Q: What is the target?

A: It is a Uma2 family endonuclease from Cyanophyceae, possibly a single domain, paired with a 70-residue minibinder. All the structures and binding outcomes here are predicted, not measured.

Q: The target's sequence is MITTLIEPEAEPILISDLTWREFKAVEQLIDPPGLRLSFLDGVLEILKNPGKKYQIIKERIASLVEIYLEFLELDFTSTGSVTLENEFEKVKKEGDKSYELGANRKRPDLVIEVVVSSGGIDKLEAYKRLQIPEVWFWMNDELLFYSY

The binder starts as MTLAELFQKARKKGVKHARVVFEPQGDGTIKVIVLDEEDNVIAESIMKAFYDFPKRKTTAFDVELKEEER

A model of the two together, with the target as the first chain:
């Protein structure tokens, strides 16, 4: 059953033609509680964090993902939401949930993205540059799987 | 003026909590306005925006400006 707990679609603010240095300067000047900042290909994405309804959905999806991973008998560690940044690739993205598969991982093997808006930066390209091997998207009541 | 320069200007005026207004101009640009806690305009500038949506509305949110390094 599809719920209507997701808040109305929020539109991100996309400021273009920034350098990585200009983006980092913005980060150094503000403490944006309740905001997400993402950066890719000269575009700064500013998105207001979704409210309680998003958090409920995120945790429900995480529960389902973890049940599935246990069914597959995979050894996983939940690492929660994650902020991923690569200065060399000039990219920053926050993931909604993340998992390490196996021991002593340097970065998540799986990131879950709960999509709450249409548009924004190219999420698949961002995660590719962040060297995340697998990303699952929850959108329109479907879970979509991508691997690189 | 860049987005960082707008925030720097507000911080230099001692503003700690600012409201940032993003006002689409309809031509692929967006006006960014920084207001203090009394809604006085501290600074504004027009910047390039990457439009993903045909229906852009004025959006505002609050930020806390970080203090200058000690």
């Amino acid at each position: 059953m599809i719920t209507t707990l997701i808040e109305p679609e929020a539109e991100p603010i996309l400021i273009s033609d920034l350098t990585w240095r200009e983006f980092k300067a913005v980060e150094q000047l503000i403490d944006p509680p309740g905001l997400r900042l993402s950066f890719l290909d000269g575009v700064l994405e500013i998105l207001k964090n979704p409210g309680k309804k998003y958090q409920i959905i995120k945790e429900r999806i995480a529960s389902l993902v973890e049940i599935y991973l246990e069914f597959l008998e995979l050894d996983f560690t939940s690492t929660g939401s994650v902020t991923l940044e690569n200065e060399f690739e000039k990219v920053k993205k926050e993931g909604d949930k993340s998992y390490e598969l196996g021991a002593n991982r340097k970065r998540p093997d799986l990131v879950i993205e709960v999509v709450v808006s249409s548009g924004g930066i190219d999420k698949l390209e961002a995660y590719k540059r962040l060297q995340i091997p697998e990303v699952w998207f929850w959108m329109n009541d479907e879970l979509l799987f991508y691997s690189y | 003026m860049t987005l960082a320069e707008l925030f720097q200007k507000a911080r230099k005026k001692g503003v700690k909590h600012a409201r940032v207004v993003f006002e689409p101009q309809g031509d692929g640009t967006i006006k960014v306005i920084v207001l203090d806690e009394e809604d006085n305009v501290i600074a504004e500038s027009i910047m390039k925006a990457f439009y993903d949506f045909p229906k852009r509305k004025t959006t505002a949110f609050d930020v806390e400006l970080k203090e200058e390094e000690r």

Where do they meet?

A: The site includes a target strand around Leu14 and Ile15, a helix bearing Val26 and Leu29, the loop from Ile30 to Pro33, and neighboring strands with Leu35 and Ile46. The binder covers it with its first helix, several strands and their loops. This design is the first template, the running best against which each round is compared.

Q: What happens with tyrosine in place of Phe53 and lysine in place of Phe61?

A: Predicted affinity decreases sharply, and no reliable pose emerges. The binder's Phe53, in a loop, only grazes target Pro12, but Phe61, on the fourth strand, rests against target Leu35 and Ile46. A charge on that greasy patch is the likelier problem, though the swaps are not separated. Both are dropped.

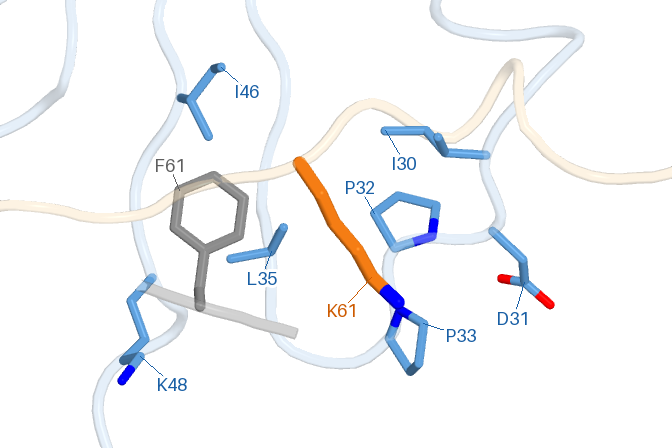
Lysine in place of Phe61, overlaid on the template's pose near target Leu35 and Ile46, with the old side chain gray, the new one orange and target residues blue. Each close-up shows one of several predicted models, with close polar atoms joined by dashes; a bond that most other predictions lack is treated as absent in the text.

Q: And proline in place of Phe61?

A: It is predicted to diminish binding greatly, so the template stands. The complex cannot be modelled with confidence. Proline removes the aromatic ring from target Leu35 and Ile46 and, lacking a backbone NH, may also disrupt the binder's strand.

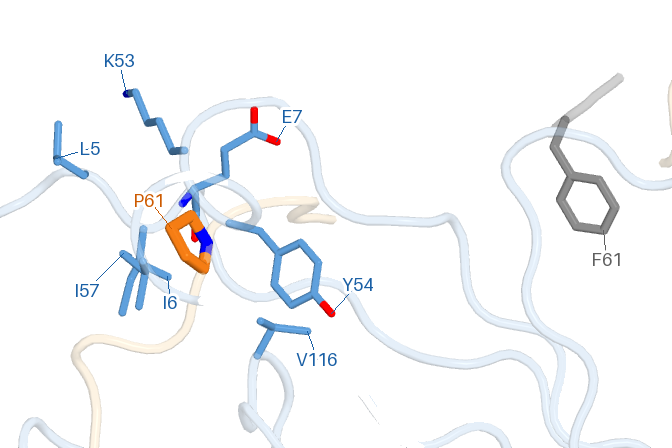
Proline in place of Phe61, overlaid on the template's pose, with target Leu5, Ile6, Lys53 and Tyr54.

Q: How about threonine in place of Ala4 and phenylalanine in place of Lys66?

A: The pair is expected to hurt badly and is discarded. In the template, first-helix Ala4 meets target Ala25, while loop residue Lys66 hydrogen-bonds to the backbone of target Glu27 and Leu29 and lies along Leu29, Ile30 and Asp31. Either bulkier side chain might fit poorly, but without a dependable pose the cause is unclear.

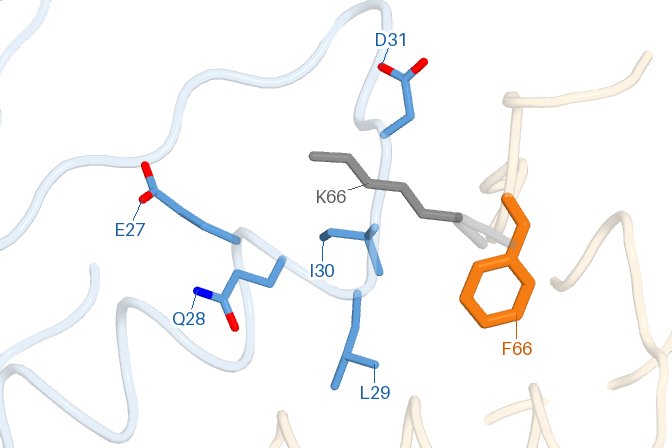
Phenylalanine in place of Lys66, overlaid on the template's pose beside target Glu27 through Asp31.

Q: What does leucine in place of Gln8 do?

A: It is predicted to boost binding, and this becomes the template. Both side chains reach from the first helix to target Leu29, but leucine offers a nonpolar partner, which probably suits it better than an amide. The binder's Arg56 also gains a salt bridge with target Glu11.

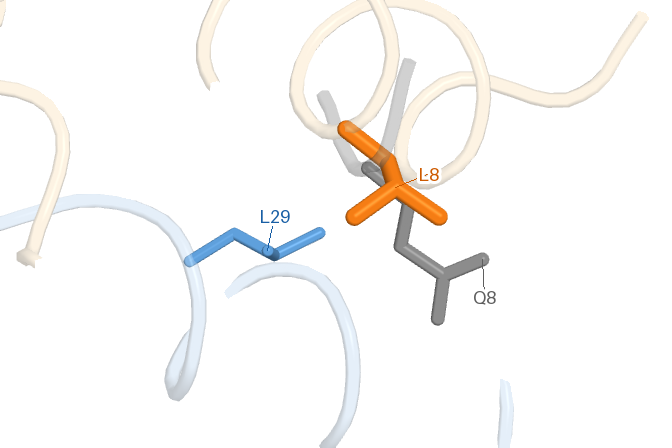
Leucine in place of Gln8, next to target Leu29.

Q: What about tyrosine in place of Phe61 with isoleucine in place of Leu65?

A: This design is predicted to bind more tightly, and both swaps are kept. Tyrosine holds the ring's contacts with target Leu35, Ile46 and Lys48, though not a contact with Ile13. Loop position 65 only brushes target Leu29 and Ile30 either way. The contacts do not explain the gain or show which swap supplies it.

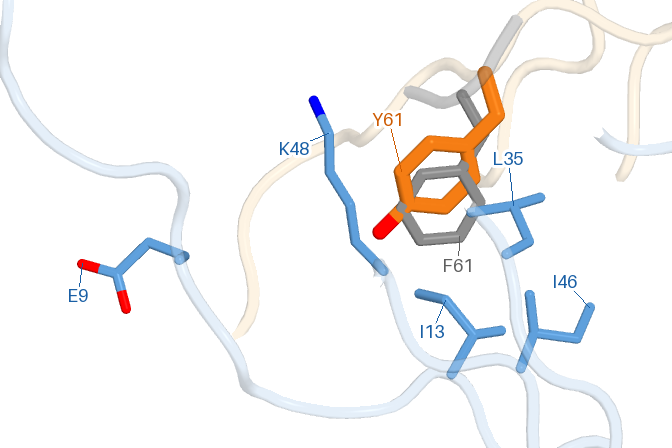
Tyrosine in place of Phe61, among target Ile13, Leu35, Ile46 and Lys48.

Q: And proline in place of Arg56?

A: Predicted affinity is about the same, so arginine stays. From its loop it forms the salt bridge with target Glu11 and a hydrogen bond to the backbone of Pro12, whereas proline makes no lasting contact. Those polar links apparently add little, perhaps because water competes for them.

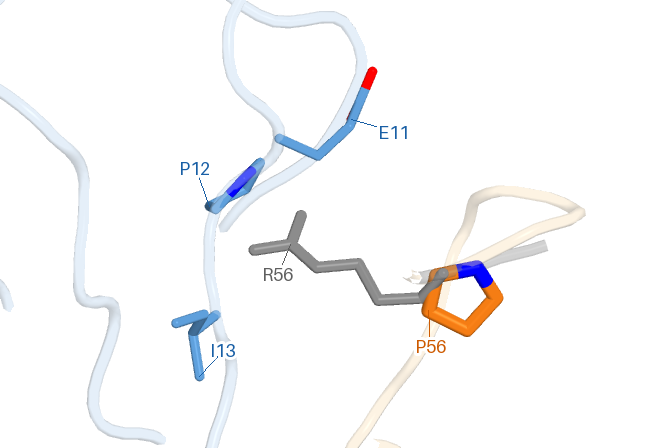
Proline in place of Arg56, near target Glu11 and Pro12.

Q: How does tyrosine in place of Phe50 fare?

A: It is computed to be roughly neutral and is not adopted. This loop residue keeps its backbone hydrogen bond and packing with target Leu14 but loses touch with Val43, a contact that seems dispensable.

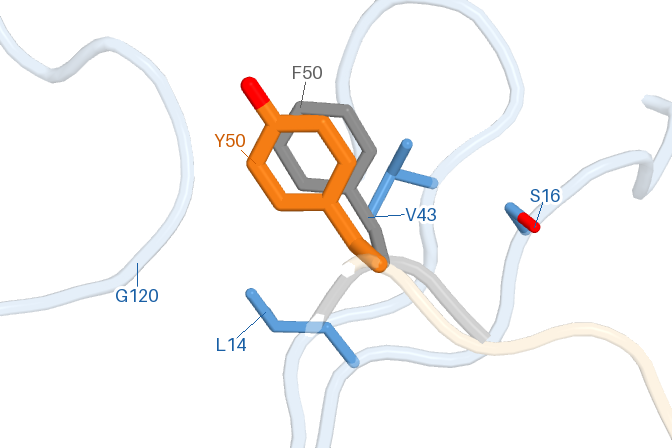
Tyrosine in place of Phe50, with target Leu14, Ser16 and Val43.

Q: What comes of glutamate in place of Leu3 and leucine in place of Arg56?

A: Together they are computed to be highly unfavorable, and neither is kept. No convincing pose remains. Leu3, in the first helix, sits against target Val26, with a backbone hydrogen bond to Glu22. Since proline at 56 gives up the Glu11 salt bridge harmlessly, suspicion falls on glutamate, which would bring a charge to a nonpolar spot near an acidic residue.

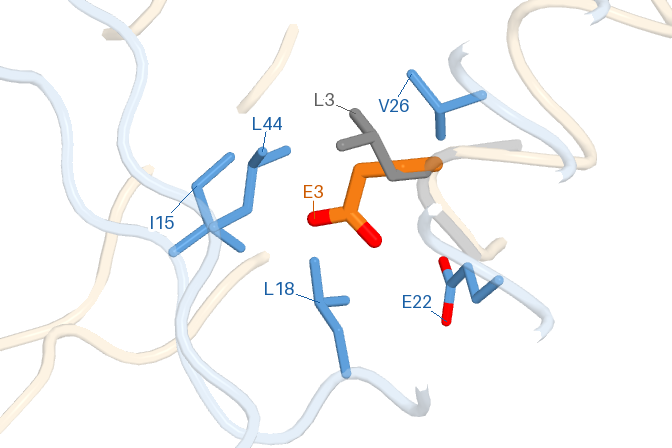
Glutamate in place of Leu3, overlaid on the template's pose near target Ile15, Glu22 and Val26.

Q: And isoleucine in place of Ala4 with threonine in place of Glu64?

A: Predicted affinity decreases steeply, leaving the template as it is. Isoleucine reaches beyond target Ala25 to Glu22 and Leu29, and threonine preserves the fourth strand's backbone bond to target Asp31. However, the binder's Phe7 loses target Val26, and its Met47 loses target Ile15. The larger residue at 4 may prop the helices apart, although threonine could contribute.

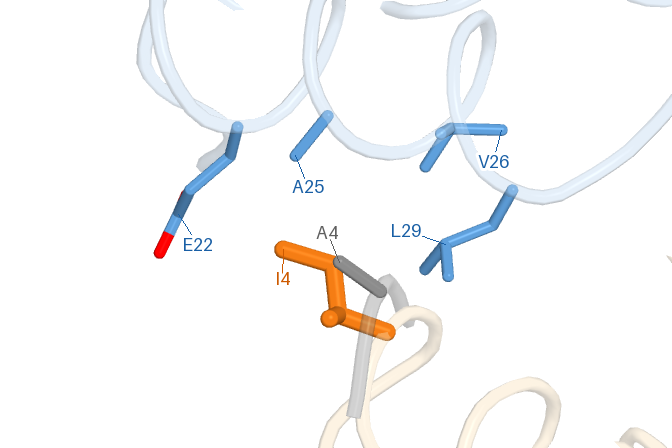
Isoleucine in place of Ala4, facing target Glu22, Ala25, Val26 and Leu29.

Q: What about phenylalanine in place of Leu3 and tryptophan in place of Phe22?

A: These swaps are expected to hurt, and both are set aside. Phenylalanine keeps target Val26 and adds Leu18 and Leu44, while tryptophan, on the first strand, meets the same target Ile13, Ile15 and Ile46 as before. Other contacts appear, but the binder's Ala4 parts from target Ala25. The added bulk may unsettle the fit despite touching more of the target.

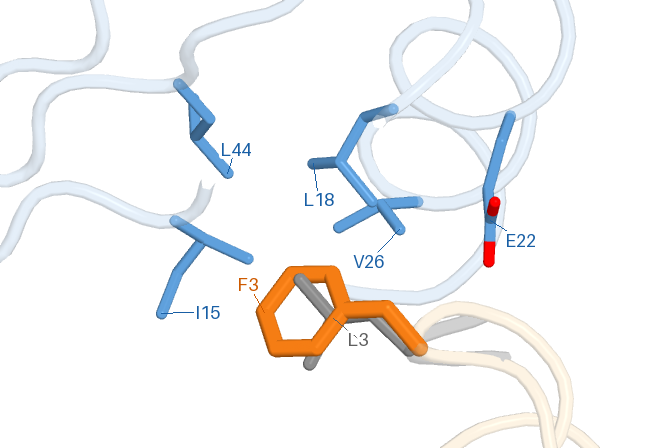
Phenylalanine in place of Leu3, with target Leu18, Val26 and Leu44.

Q: How do arginine in place of Ala49 and methionine in place of Tyr61 work out?

A: The variant is predicted to bind far more weakly and is dropped. Loop position 49 only skims the target strand near Leu14 and Ser16, before and after. Methionine still reaches target Leu35, Ile46 and Lys48, but the binder's Phe22 loses target Ile15, and the binder's Lys48 stops packing against target Asp17. A flexible chain may brace this area less well than a ring, though arginine could also be responsible.

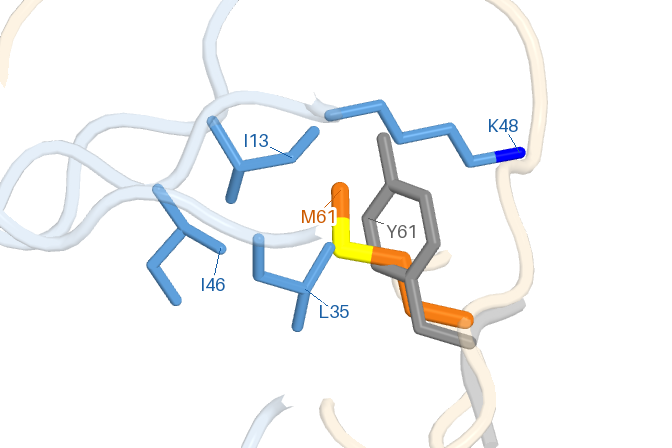
Methionine in place of Tyr61, beside target Leu35, Ile46 and Lys48.

Q: And leucine in place of the binder's Ile30, with serine in place of Val63?

A: That is predicted to diminish binding severely, so the template holds. The pose becomes uncertain. The binder's Ile30, on the second strand, scarcely reaches target Ile13, whereas Val63, on the fourth, nestles against target Ile30 and Pro32. Small, polar serine probably leaves that surface poorly covered, but leucine might also disturb the binder's fold.

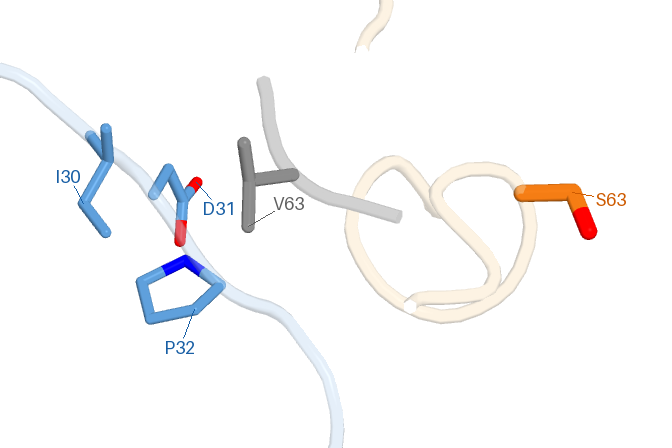
Serine in place of Val63, overlaid on the template's pose by target Ile30, Asp31 and Pro32.

Q: What does asparagine in place of Phe50 do?

A: Predicted binding hardly changes, and the swap is not kept. Asparagine still touches target Leu14 but gives up the backbone hydrogen bond and the Val43 contact, while the binder's Leu3 picks up target Ile15. Position 50 does not seem to need a ring.

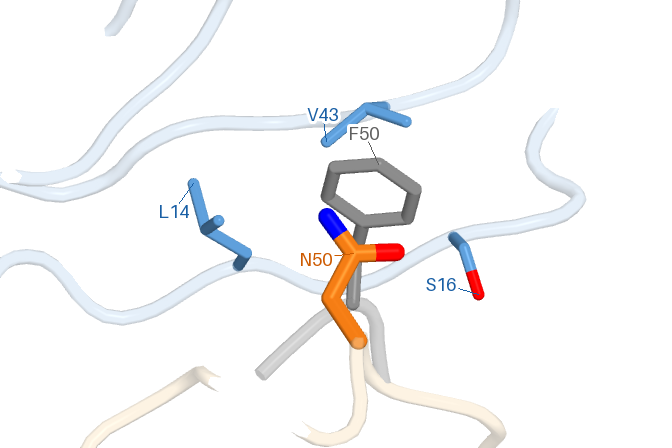
Asparagine in place of Phe50, near target Leu14, Ser16 and Val43.

Q: What about leucine in place of Phe50 and phenylalanine in place of Glu64?

A: Predicted affinity increases, and both enter the template. Leucine retains the contacts with target Leu14 and Val43 and adds Ser16. Phenylalanine keeps the backbone bond to target Asp31, removes a negative charge near it, and settles against Pro33, as aromatic rings often do with proline. Either swap could account for the gain.

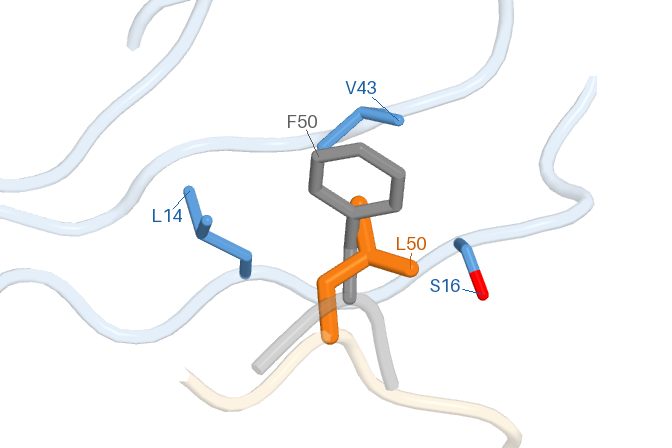
Leucine in place of Phe50, with target Leu14, Ser16 and Val43.

Q: And phenylalanine in place of Asp62 with tyrosine in place of Val63?

A: This combination is expected to hurt greatly and is left behind. It yields no trustworthy pose. Asp62, on the fourth strand, makes only glancing contact with target Pro32 and Pro33, while Val63 fits against Ile30 and Pro32. Adjacent large rings may be more than this spot can hold.

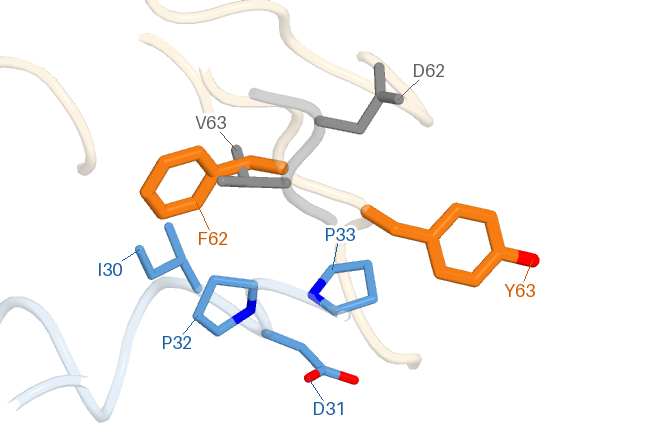
Tyrosine in place of Val63 and phenylalanine in place of Asp62, overlaid on the template's pose near target Ile30 through Pro33.

Q: How about asparagine in place of Phe64 and valine in place of Lys66?

A: The pair is computed to make little difference, so the template is unchanged. Asparagine trades packing on target Pro33 for Asp31. Valine loses the hydrogen bond to target Glu27 and the Asp31 contact, but touches Gln28, Leu29 and Ile30. The backbone bonds to Asp31 and Leu29 survive, suggesting they matter more than these particular side chains.

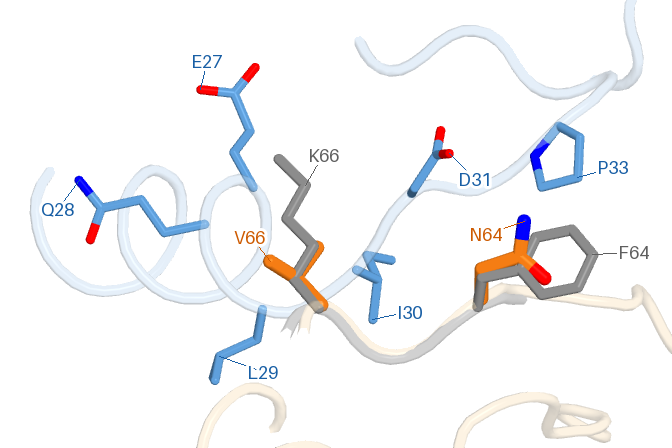
Valine in place of Lys66 and asparagine in place of Phe64, along target Glu27 through Asp31, and Pro33.

Q: What does tyrosine in place of Val63 do alone?

A: It is predicted to bind much more weakly, and valine stays. Tyrosine keeps target Ile30 and Pro32 and reaches Leu35, but the binder shifts. Its Phe7 loses target Val26, its Lys48 no longer packs against target Asp17, and its Leu50 loses target Val43. The ring appears too large, and could by itself explain the earlier loss alongside phenylalanine at 62.

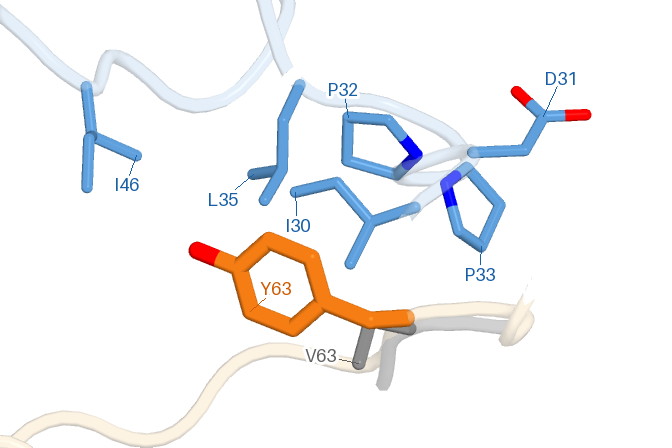
Tyrosine in place of Val63, among target Ile30, Pro32 and Leu35.

Q: Which design comes out best overall?

A: It is the template carrying Leu8, Leu50, Tyr61, Phe64 and Ile65, which is predicted to bind far more tightly than the start, with a confidently modelled interface. Its sequence is MTLAELFLKARKKGVKHARVVFEPQGDGTIKVIVLDEEDNVIAESIMKALYDFPKRKTTAYDVFIKEEER

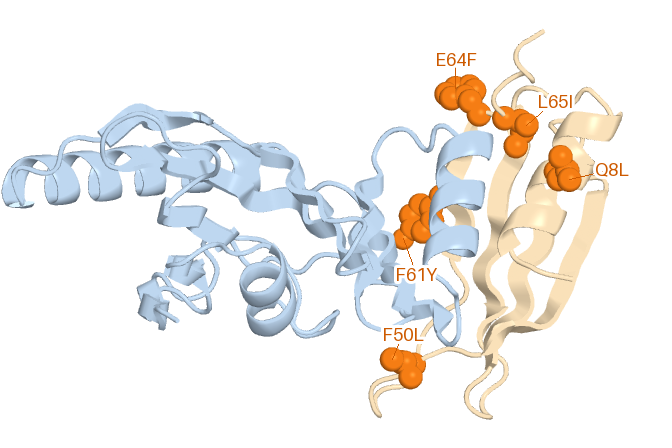
The final complex, with the target pale blue, the binder pale orange and the side chains that differ from the start as orange spheres.

Q: What does this target want from a binder?

A: The predictions favor a close-fitting nonpolar face. On the binder's helix, that means Leu3, a small Ala4, Phe7 and Leu8 against target Ala25, Val26 and Leu29. Binder Phe22 and Met47 cover target Ile15, an aromatic ring at 61 suits target Leu35, and compact Val63 fits target Ile30 and Pro32.

Backbone hydrogen bonds line the edges, from binder positions 48 and 50 to target Ser16 and Leu14, and from 64 and 66 to target Asp31 and Leu29. Binder Lys48 also pairs with target Asp17. Positions 50, 56, 64 and 66 tolerate some variety.

The predictions argue against proline at 61 and tyrosine at 63. With less certainty, because the swaps come in pairs, they also disfavor charge at 3 or 61, methionine at 61, serine at 63, and extra bulk at 3, 4 or 22.